The target is the bacterial putative monooxygenase YcnE.

Target sequence: METTAVKNREDKTGVTFNAYYRVHPDDRQKFIDAVADHIPYTAAQPGCVFYVFAADILDPNTFHLSEGWEDEEAITIHHDSAPFREALNEVMTSVRILDHQGQRYEIAAHADGSPPGGVTVTA

Starting nanobody (VHH), numbered sequentially along the chain: QLQLVESGGGLVQAGGSLRLSCTASGSSYKAGWFRQGPGKEREFVAYIQRRPGNTYYADSVKGRFTISRDNAKNTLYLQMNSLKSEDTAVYYCAAYTESYDFFAVWGKGTRVTVSS

In silico complex, binder last:
């Protein structure tokens, strides 16, 4: 399934980040408004494989960010971009982030999500 | 865990200069300064990327403030020249880890008062 945040069917992801941000309840809408506009710009940038924010089902004030990048150059281009810079400045000036965690992963191998061993299930 | 300590704030006459320092317990890919004046919302001042070292400034401080970084000392600087009364604020250092977006660690702040 393809979303608006995913552009590249050949999945050339070299680096991925997964993170969450727990936002002060009074600042929830400010966070959404601050980040929303840069998402389609970021997803369209060269070397961005995916870039998706999602609200946490069990905690409406927690947001998850998944980022997929081809390489360090793509990440640098993203970090230098005006849409990201504007989103970052707005979040950092207007939003209280109460808690956050995340990880960087470097991709060693790619697969299409098929089970290991190439098993095909027929009806 | 990354920790940040600001120093260098104080009282200064309008037209004067101050240099703020922010010492970090480790490295970051981007670091910067924010400030909050009396009765005002916090606002962006300046930041610097570690690589390639690009700098960015708020329009209100361009040409007067200079951000710089000494990576060997994990220290961020803000040189503030031609200070104005509207620069009066608590100045906070923020650092972005070499990881995921929208993560910053904040210092406790240092107060700058510009008298006329």

All structures and binding effects here are computed, and none has been checked by experiment.

## Variant 1

Problem: What does the mutation F102V do to the starting binder?

Solution: It is predicted to impair binding. The binder's Phe102 sits in a largely hydrophobic pocket formed by target Tyr21, Val35, His38, Phe53, Phe84, Ala87, Leu88 and Val91. With valine, the model finds no reliable binding mode, perhaps because the small side chain leaves the pocket underfilled. The starting design remains the incumbent.

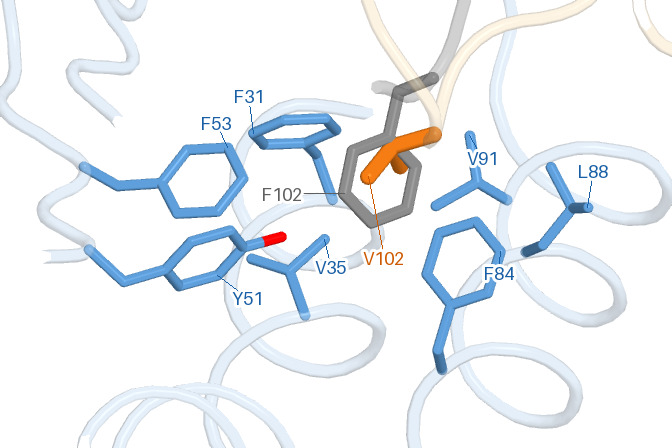
F102V among target residues including Val35, Phe53 and Leu88, with the old side chain gray, the new one orange and the target's residues blue. Throughout, dashed lines are the polar contacts of just the one model drawn; the text goes by what most predictions agree on, which may be fewer bonds.

## Variant 2

Problem: How does the binder fare with Y56M, Y100T and F102I together?

Solution: Predicted affinity decreases. In the incumbent, Tyr56 rests against target Arg85, while Tyr100 lies against target Phe17, Ala19, Tyr21, Gln101 and Gly102, hydrogen bonding to target His100 and the Gly102 backbone. Both rings go, along with that of binder Phe102. Lost aromatic surface is a plausible cause, but the variant's placement is uncertain and no single mutation can be blamed.

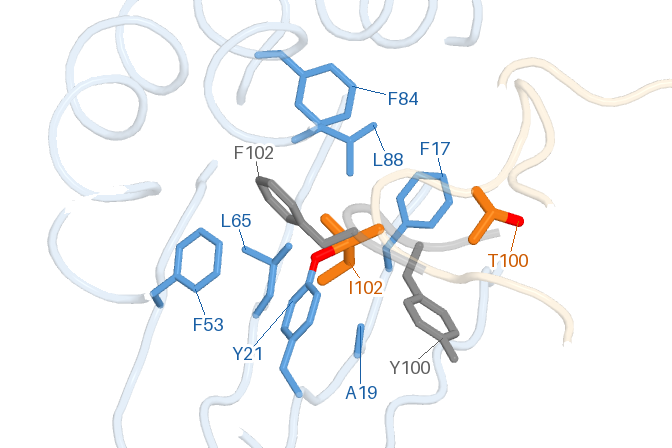
F102I and Y100T near target Phe17, Tyr21, Phe53 and Phe84.

## Variant 3

Problem: What follows from combining Y96T, Y100S and D101T?

Solution: This variant is less likely to bind, by the model. It shortens binder Tyr100 and also Tyr96, which touches target Leu88. It further replaces binder Asp101, which hydrogen bonds to target Tyr51, His78 and His79 and, through its backbone, to target Tyr21 and Glu67. Small hydroxyl side chains may be poor substitutes, though there is no dependable structure to show which loss matters.

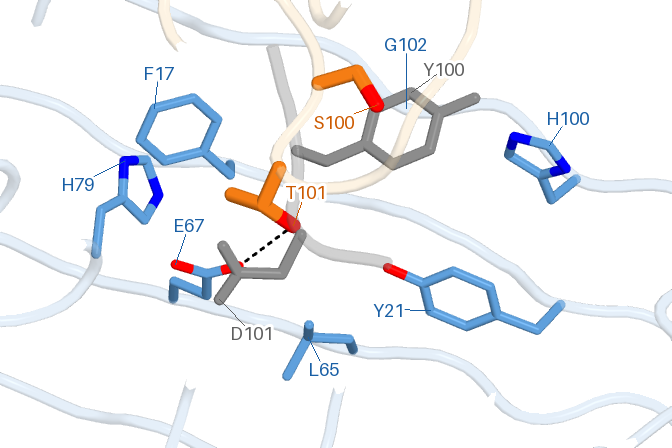
D101T and Y100S with target Tyr21, Glu67, His79 and His100.

## Variant 4

Problem: Does F102Y help or hinder the binder?

Solution: The mutation is predicted to be damaging. Tyrosine keeps the ring that meets target Val35, Phe53 and Leu88, but adds a hydroxyl, and the complex is no longer modeled convincingly. The pocket may lack either the room or a hydrogen bond partner for that group.

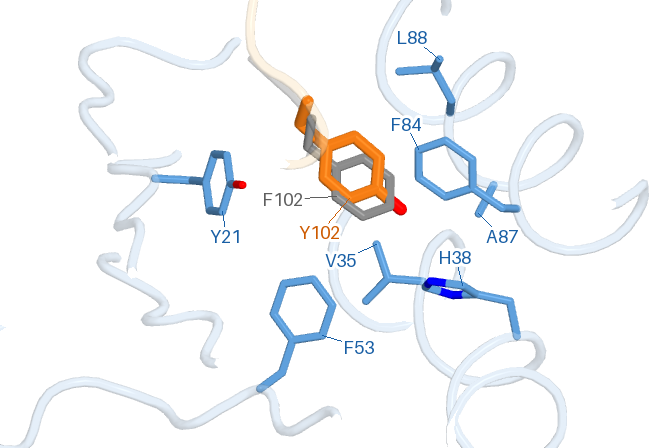
F102Y surrounded by target Tyr21, Val35, His38 and Phe53.

## Variant 5

Problem: What happens when the binder carries F102L?

Solution: Leucine is expected to reduce affinity. It is hydrophobic, like the phenylalanine that contacts target Tyr21, Phe53 and Phe84, yet it yields no trustworthy complex. Taken with valine and tyrosine, this suggests that the pocket selects for size and flat shape as well as nonpolar character.

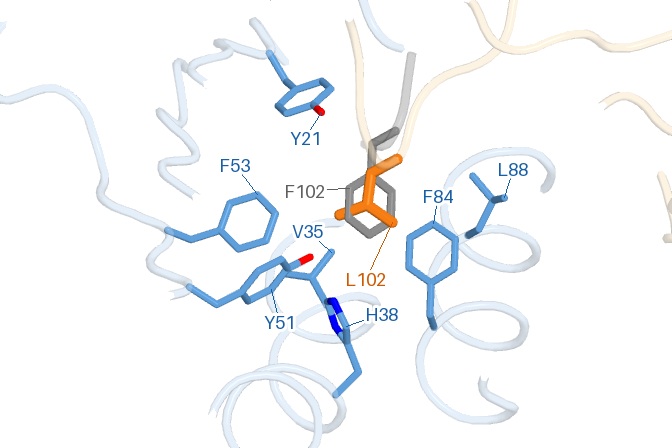
F102L beside target Tyr21, Phe53, Phe84 and Leu88.

## Variant 6

Problem: How do Y96V, D101N and F102I compare with the incumbent?

Solution: Together they are predicted to impair binding. Valine has less reach than binder Tyr96, which touches target Leu88. Asparagine removes the negative charge beside target His78 and His79, and isoleucine takes the ring out of the pocket. Any of these could contribute, and the model cannot place the variant securely.

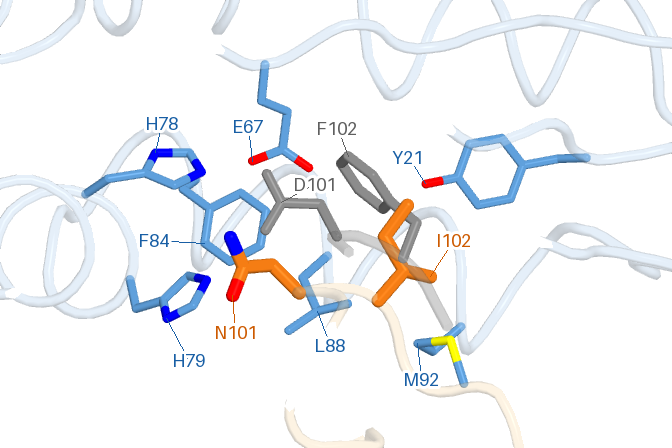
F102I and D101N, overlaid on the incumbent's pose, near target Tyr21, His78, His79 and Phe84.

## Variant 7

Problem: What is the effect of Y56H on the binder?

Solution: It is predicted to be tolerated, with affinity about unchanged. Binder Tyr56 leans on target Arg85, whereas His56 has no consistent partner, and the hydrogen bond from binder Gln49 to target Asp80 also disappears. Neither contact seems essential. With no gain, the incumbent stays.

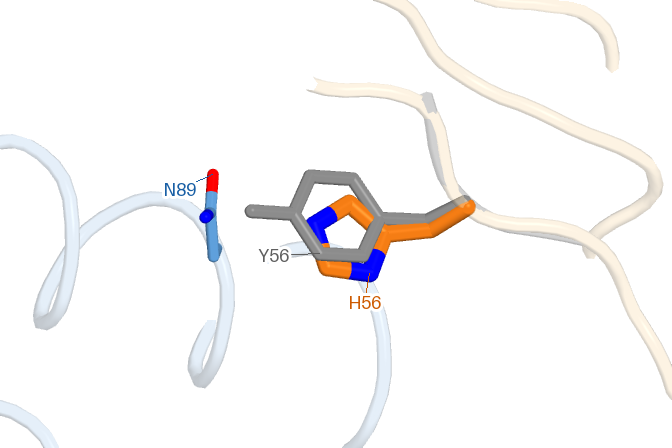
Y56H near target Asn89, with the old binder superimposed on the new pose.

## Variant 8

Problem: How does the binder respond to A104S?

Solution: Predicted affinity decreases. The methyl group of binder Ala104 touches target Met92, and with serine no clear docking arrangement emerges. A hydroxyl beside methionine may shed its water without gaining a good hydrogen bond in return.

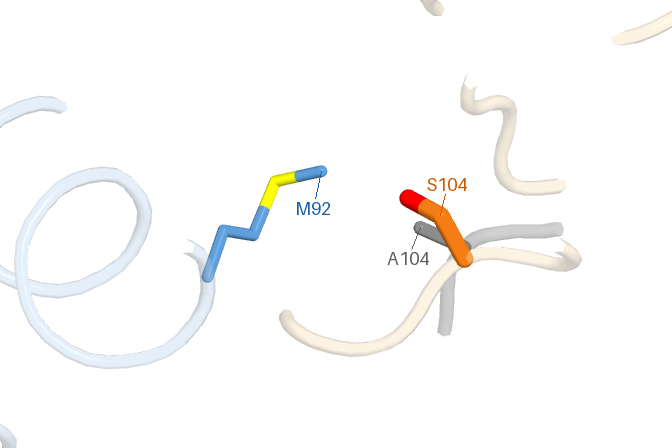
A104S next to target Met92.

## Variant 9

Problem: What does D101L do to predicted binding?

Solution: It makes the nanobody less likely to bind, by the model. Binder Asp101 lies close to target Glu67, so leucine removes a possible charge repulsion. However, its side chain cannot hydrogen bond to target Tyr51, His78 or His79. The variant's position is unresolved, but those bonds appear to be worth more than the repulsion costs.

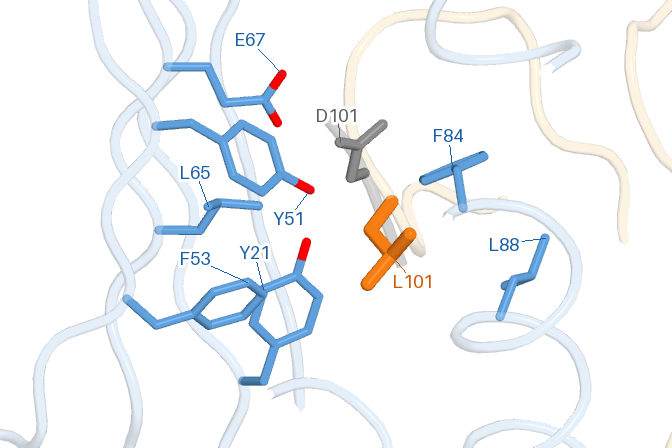
D101L among target Tyr21, Tyr51, Glu67 and Phe84.

## Variant 10

Problem: How does the binder fare with T97P?

Solution: The mutation is predicted to improve binding. Neither threonine nor proline at binder position 97 makes a lasting contact with the target, so contacts do not explain the gain. Proline restricts the backbone and might hold the binding loop in a useful shape. This variant becomes the incumbent, and Pro97 is carried forward.

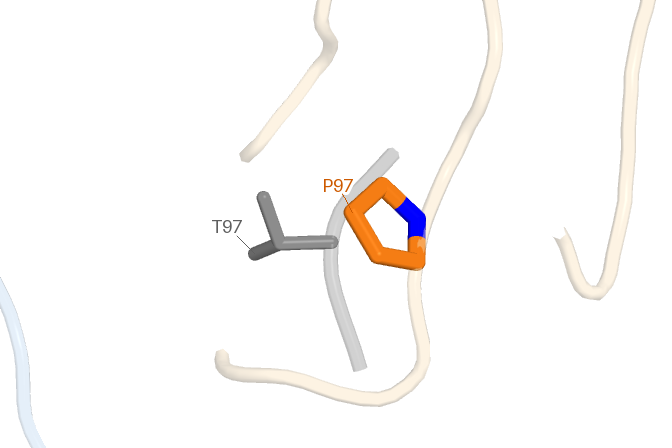
T97P, with no target residue near enough to be drawn.

## Variant 11

Problem: What does D101T do in the Pro97 background?

Solution: Predicted affinity decreases sharply. The incumbent's Asp101 still hydrogen bonds to target Tyr51, His78 and His79, while the threonine variant has no well-defined bound position. Here the mutation stands alone, suggesting that a hydroxyl on a branched side chain cannot replace the carboxylate in this polar network.

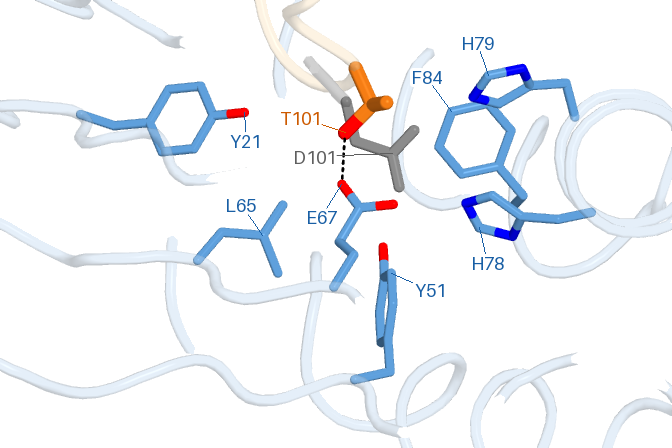
D101T with target Tyr51, Glu67, His78 and His79.

## Variant 12

Problem: What comes of adding S99N, F102L and A104L to the incumbent?

Solution: The set is predicted to be severely damaging. Beforehand, binder Ser99 only grazes target Phe17 and His79, binder Phe102 fills the pocket and now also reaches target Met92, and binder Ala104 touches that same methionine. Afterward, no credible complex is found. F102L is a suspect because it is unfavorable alone, but the other mutations cannot be judged separately.

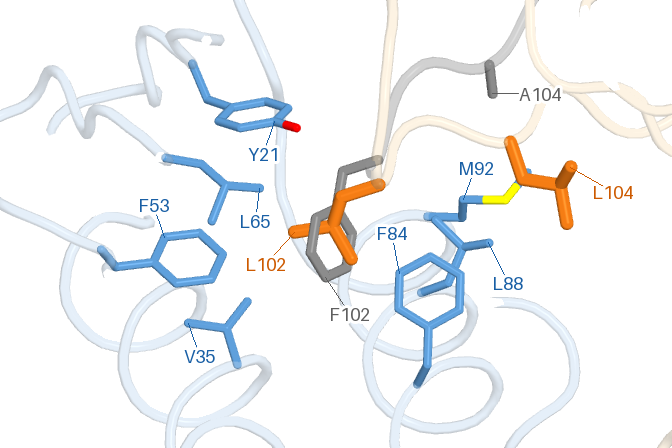
F102L and A104L near target Phe53, Phe84, Leu88 and Met92.

## Variant 13

Problem: How do S99N, D101T and F102L act together on the binder?

Solution: They are expected to reduce affinity greatly. The variant alters both the aspartate bonded to target His78 and His79 and the neighboring ring in the pocket, and its contacts cannot be assigned reliably. D101T and F102L are each unfavorable alone, so the result says little about S99N at the edge of the interface.

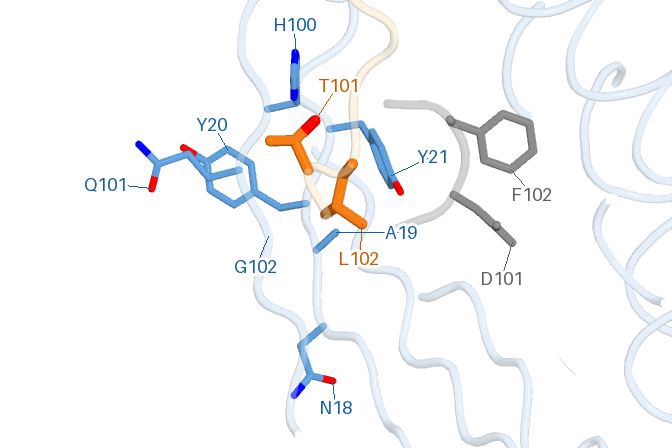
F102L and D101T, superimposed on the incumbent's pose, with target Ala19, Tyr21, His100 and Gly102.

## Variant 14

Problem: What comes of adding Q49N, Y96Q and A104L to the incumbent?

Solution: Predicted affinity increases greatly. Binder Asn49 keeps the hydrogen bond that Gln49 makes to target Asp80, with less packing. Where binder Tyr96 touches target Leu88, Gln96 instead hydrogen bonds to target His79 and lies against it and Phe84. Binder Leu104 retains alanine's contact with target Met92 and extends to Leu88.

Elsewhere, binder Tyr29 gains a hydrogen bond to target Arg104, and binder Lys30 bonds to the backbone of target His79 and meets Phe84. Binder Glu98 no longer sits near the like charge of target Glu72. In exchange, binder Tyr100 loses contact with target Phe17, and the backbone of binder Asp101 loses its bond to target Tyr21.

Leucine may take over the hydrophobic patch while glutamine serves the polar site nearby, although no mutation can be credited individually. All three join Pro97 in the new incumbent.

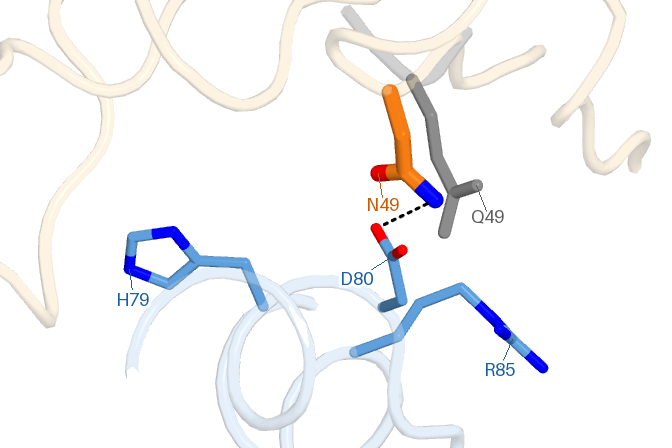
Q49N beside target His79, Asp80 and Arg85.

## Variant 15

Problem: How does the binder fare with R51I, Y100L and L104I?

Solution: The combination is predicted to impair binding severely. Binder Arg51 just brushes target Glu73 and Thr76, and Ile51 holds no regular contact. Binder Leu100 meets target Phe17, Gly102 and Gln103, giving up tyrosine's contacts with target Ala19 and Gln101 and its hydrogen bond to target His100. Binder Ile104 still touches target Leu88 and Met92 and bonds to His100 through its own backbone.

Binder Asp101 gains bonds to target Tyr21 and Tyr51, but binder Tyr29, Lys30 and Tyr47 lose interactions with target Arg104, Phe84 and Asn89, respectively. Losing Tyr100 may be the main cost, though it is never tested alone. The incumbent is retained.

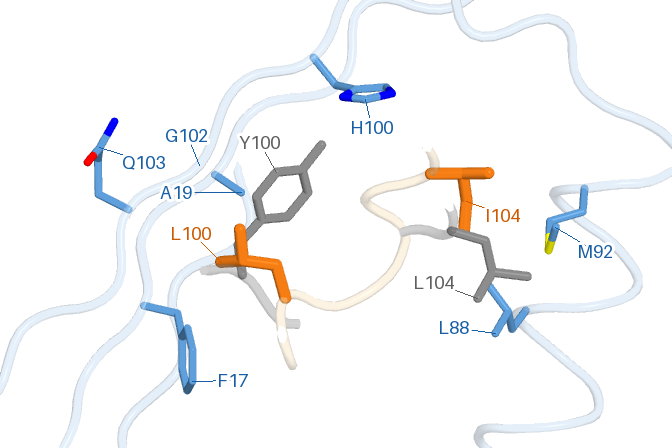
Y100L and L104I with target Phe17, Leu88, Met92 and His100.

## Variant 16

Problem: What is the effect of F103N on the binder?

Solution: The variant is far less likely to bind, by the model. In the incumbent, Phe103 nestles against target Tyr21, Met92, Ile97 and His100. Small, polar asparagine probably cannot cover this largely nonpolar surface, and the model settles on no convincing complex.

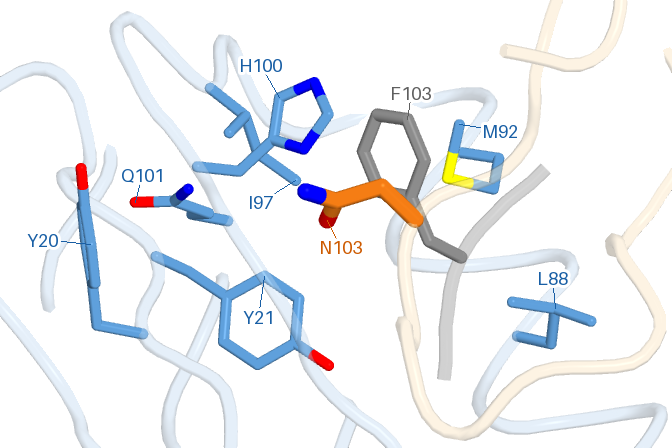
F103N, overlaid on the incumbent's pose, near target Tyr21, Met92, Ile97 and His100.

## Variant 17

Problem: Does F103Q help or hinder the binder?

Solution: Glutamine is expected to reduce affinity steeply. It reaches farther than asparagine but still offers an amide where the phenyl ring meets target Met92 and Ile97, and its bound arrangement is likewise uncertain. Both results point to a need for nonpolar bulk, and the incumbent stays.

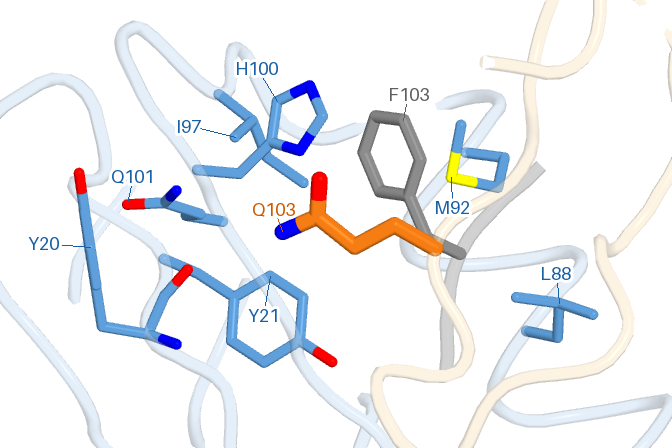
F103Q, superimposed on the incumbent's pose, beside target Tyr21, Met92, Ile97 and His100.

## The resulting design

Variant 14 is the best overall. It carries Q49N, Y96Q, T97P and A104L, and its predicted affinity is far higher than that of the starting design.

Final sequence: QLQLVESGGGLVQAGGSLRLSCTASGSSYKAGWFRQGPGKEREFVAYINRRPGNTYYADSVKGRFTISRDNAKNTLYLQMNSLKSEDTAVYYCAAQPESYDFFLVWGKGTRVTVSS

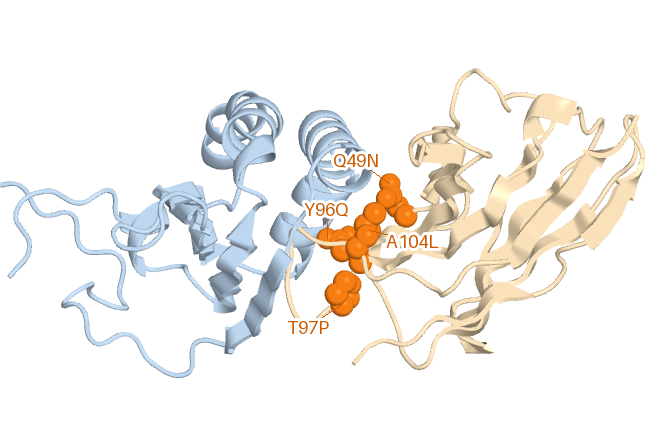
The whole final complex, with the target pale blue, the binder pale orange and the side chains that differ from the start as orange spheres.

## What the target wants

The predictions favor an interface built around binder positions 100 to 104. The clearest preferences are for aspartate at 101, hydrogen bonding to target His78 and His79, phenylalanine at 102, filling the pocket around target Phe53, Phe84 and Leu88, and phenylalanine at 103, covering target Met92 and Ile97. Tyrosine at 100 also appears useful, though it is only ever changed in combination.

Around this core, the predictions favor proline at binder position 97, possibly for loop shape, and Asn49, Gln96 and Leu104 as a set, pairing amides with target Asp80 and His79 and a nonpolar side chain with target Leu88 and Met92. Binder position 56 accepts tyrosine or histidine. The predictions argue against aliphatic side chains or an added hydroxyl at 102, neutral replacements at 101, amides at 103 and serine at 104.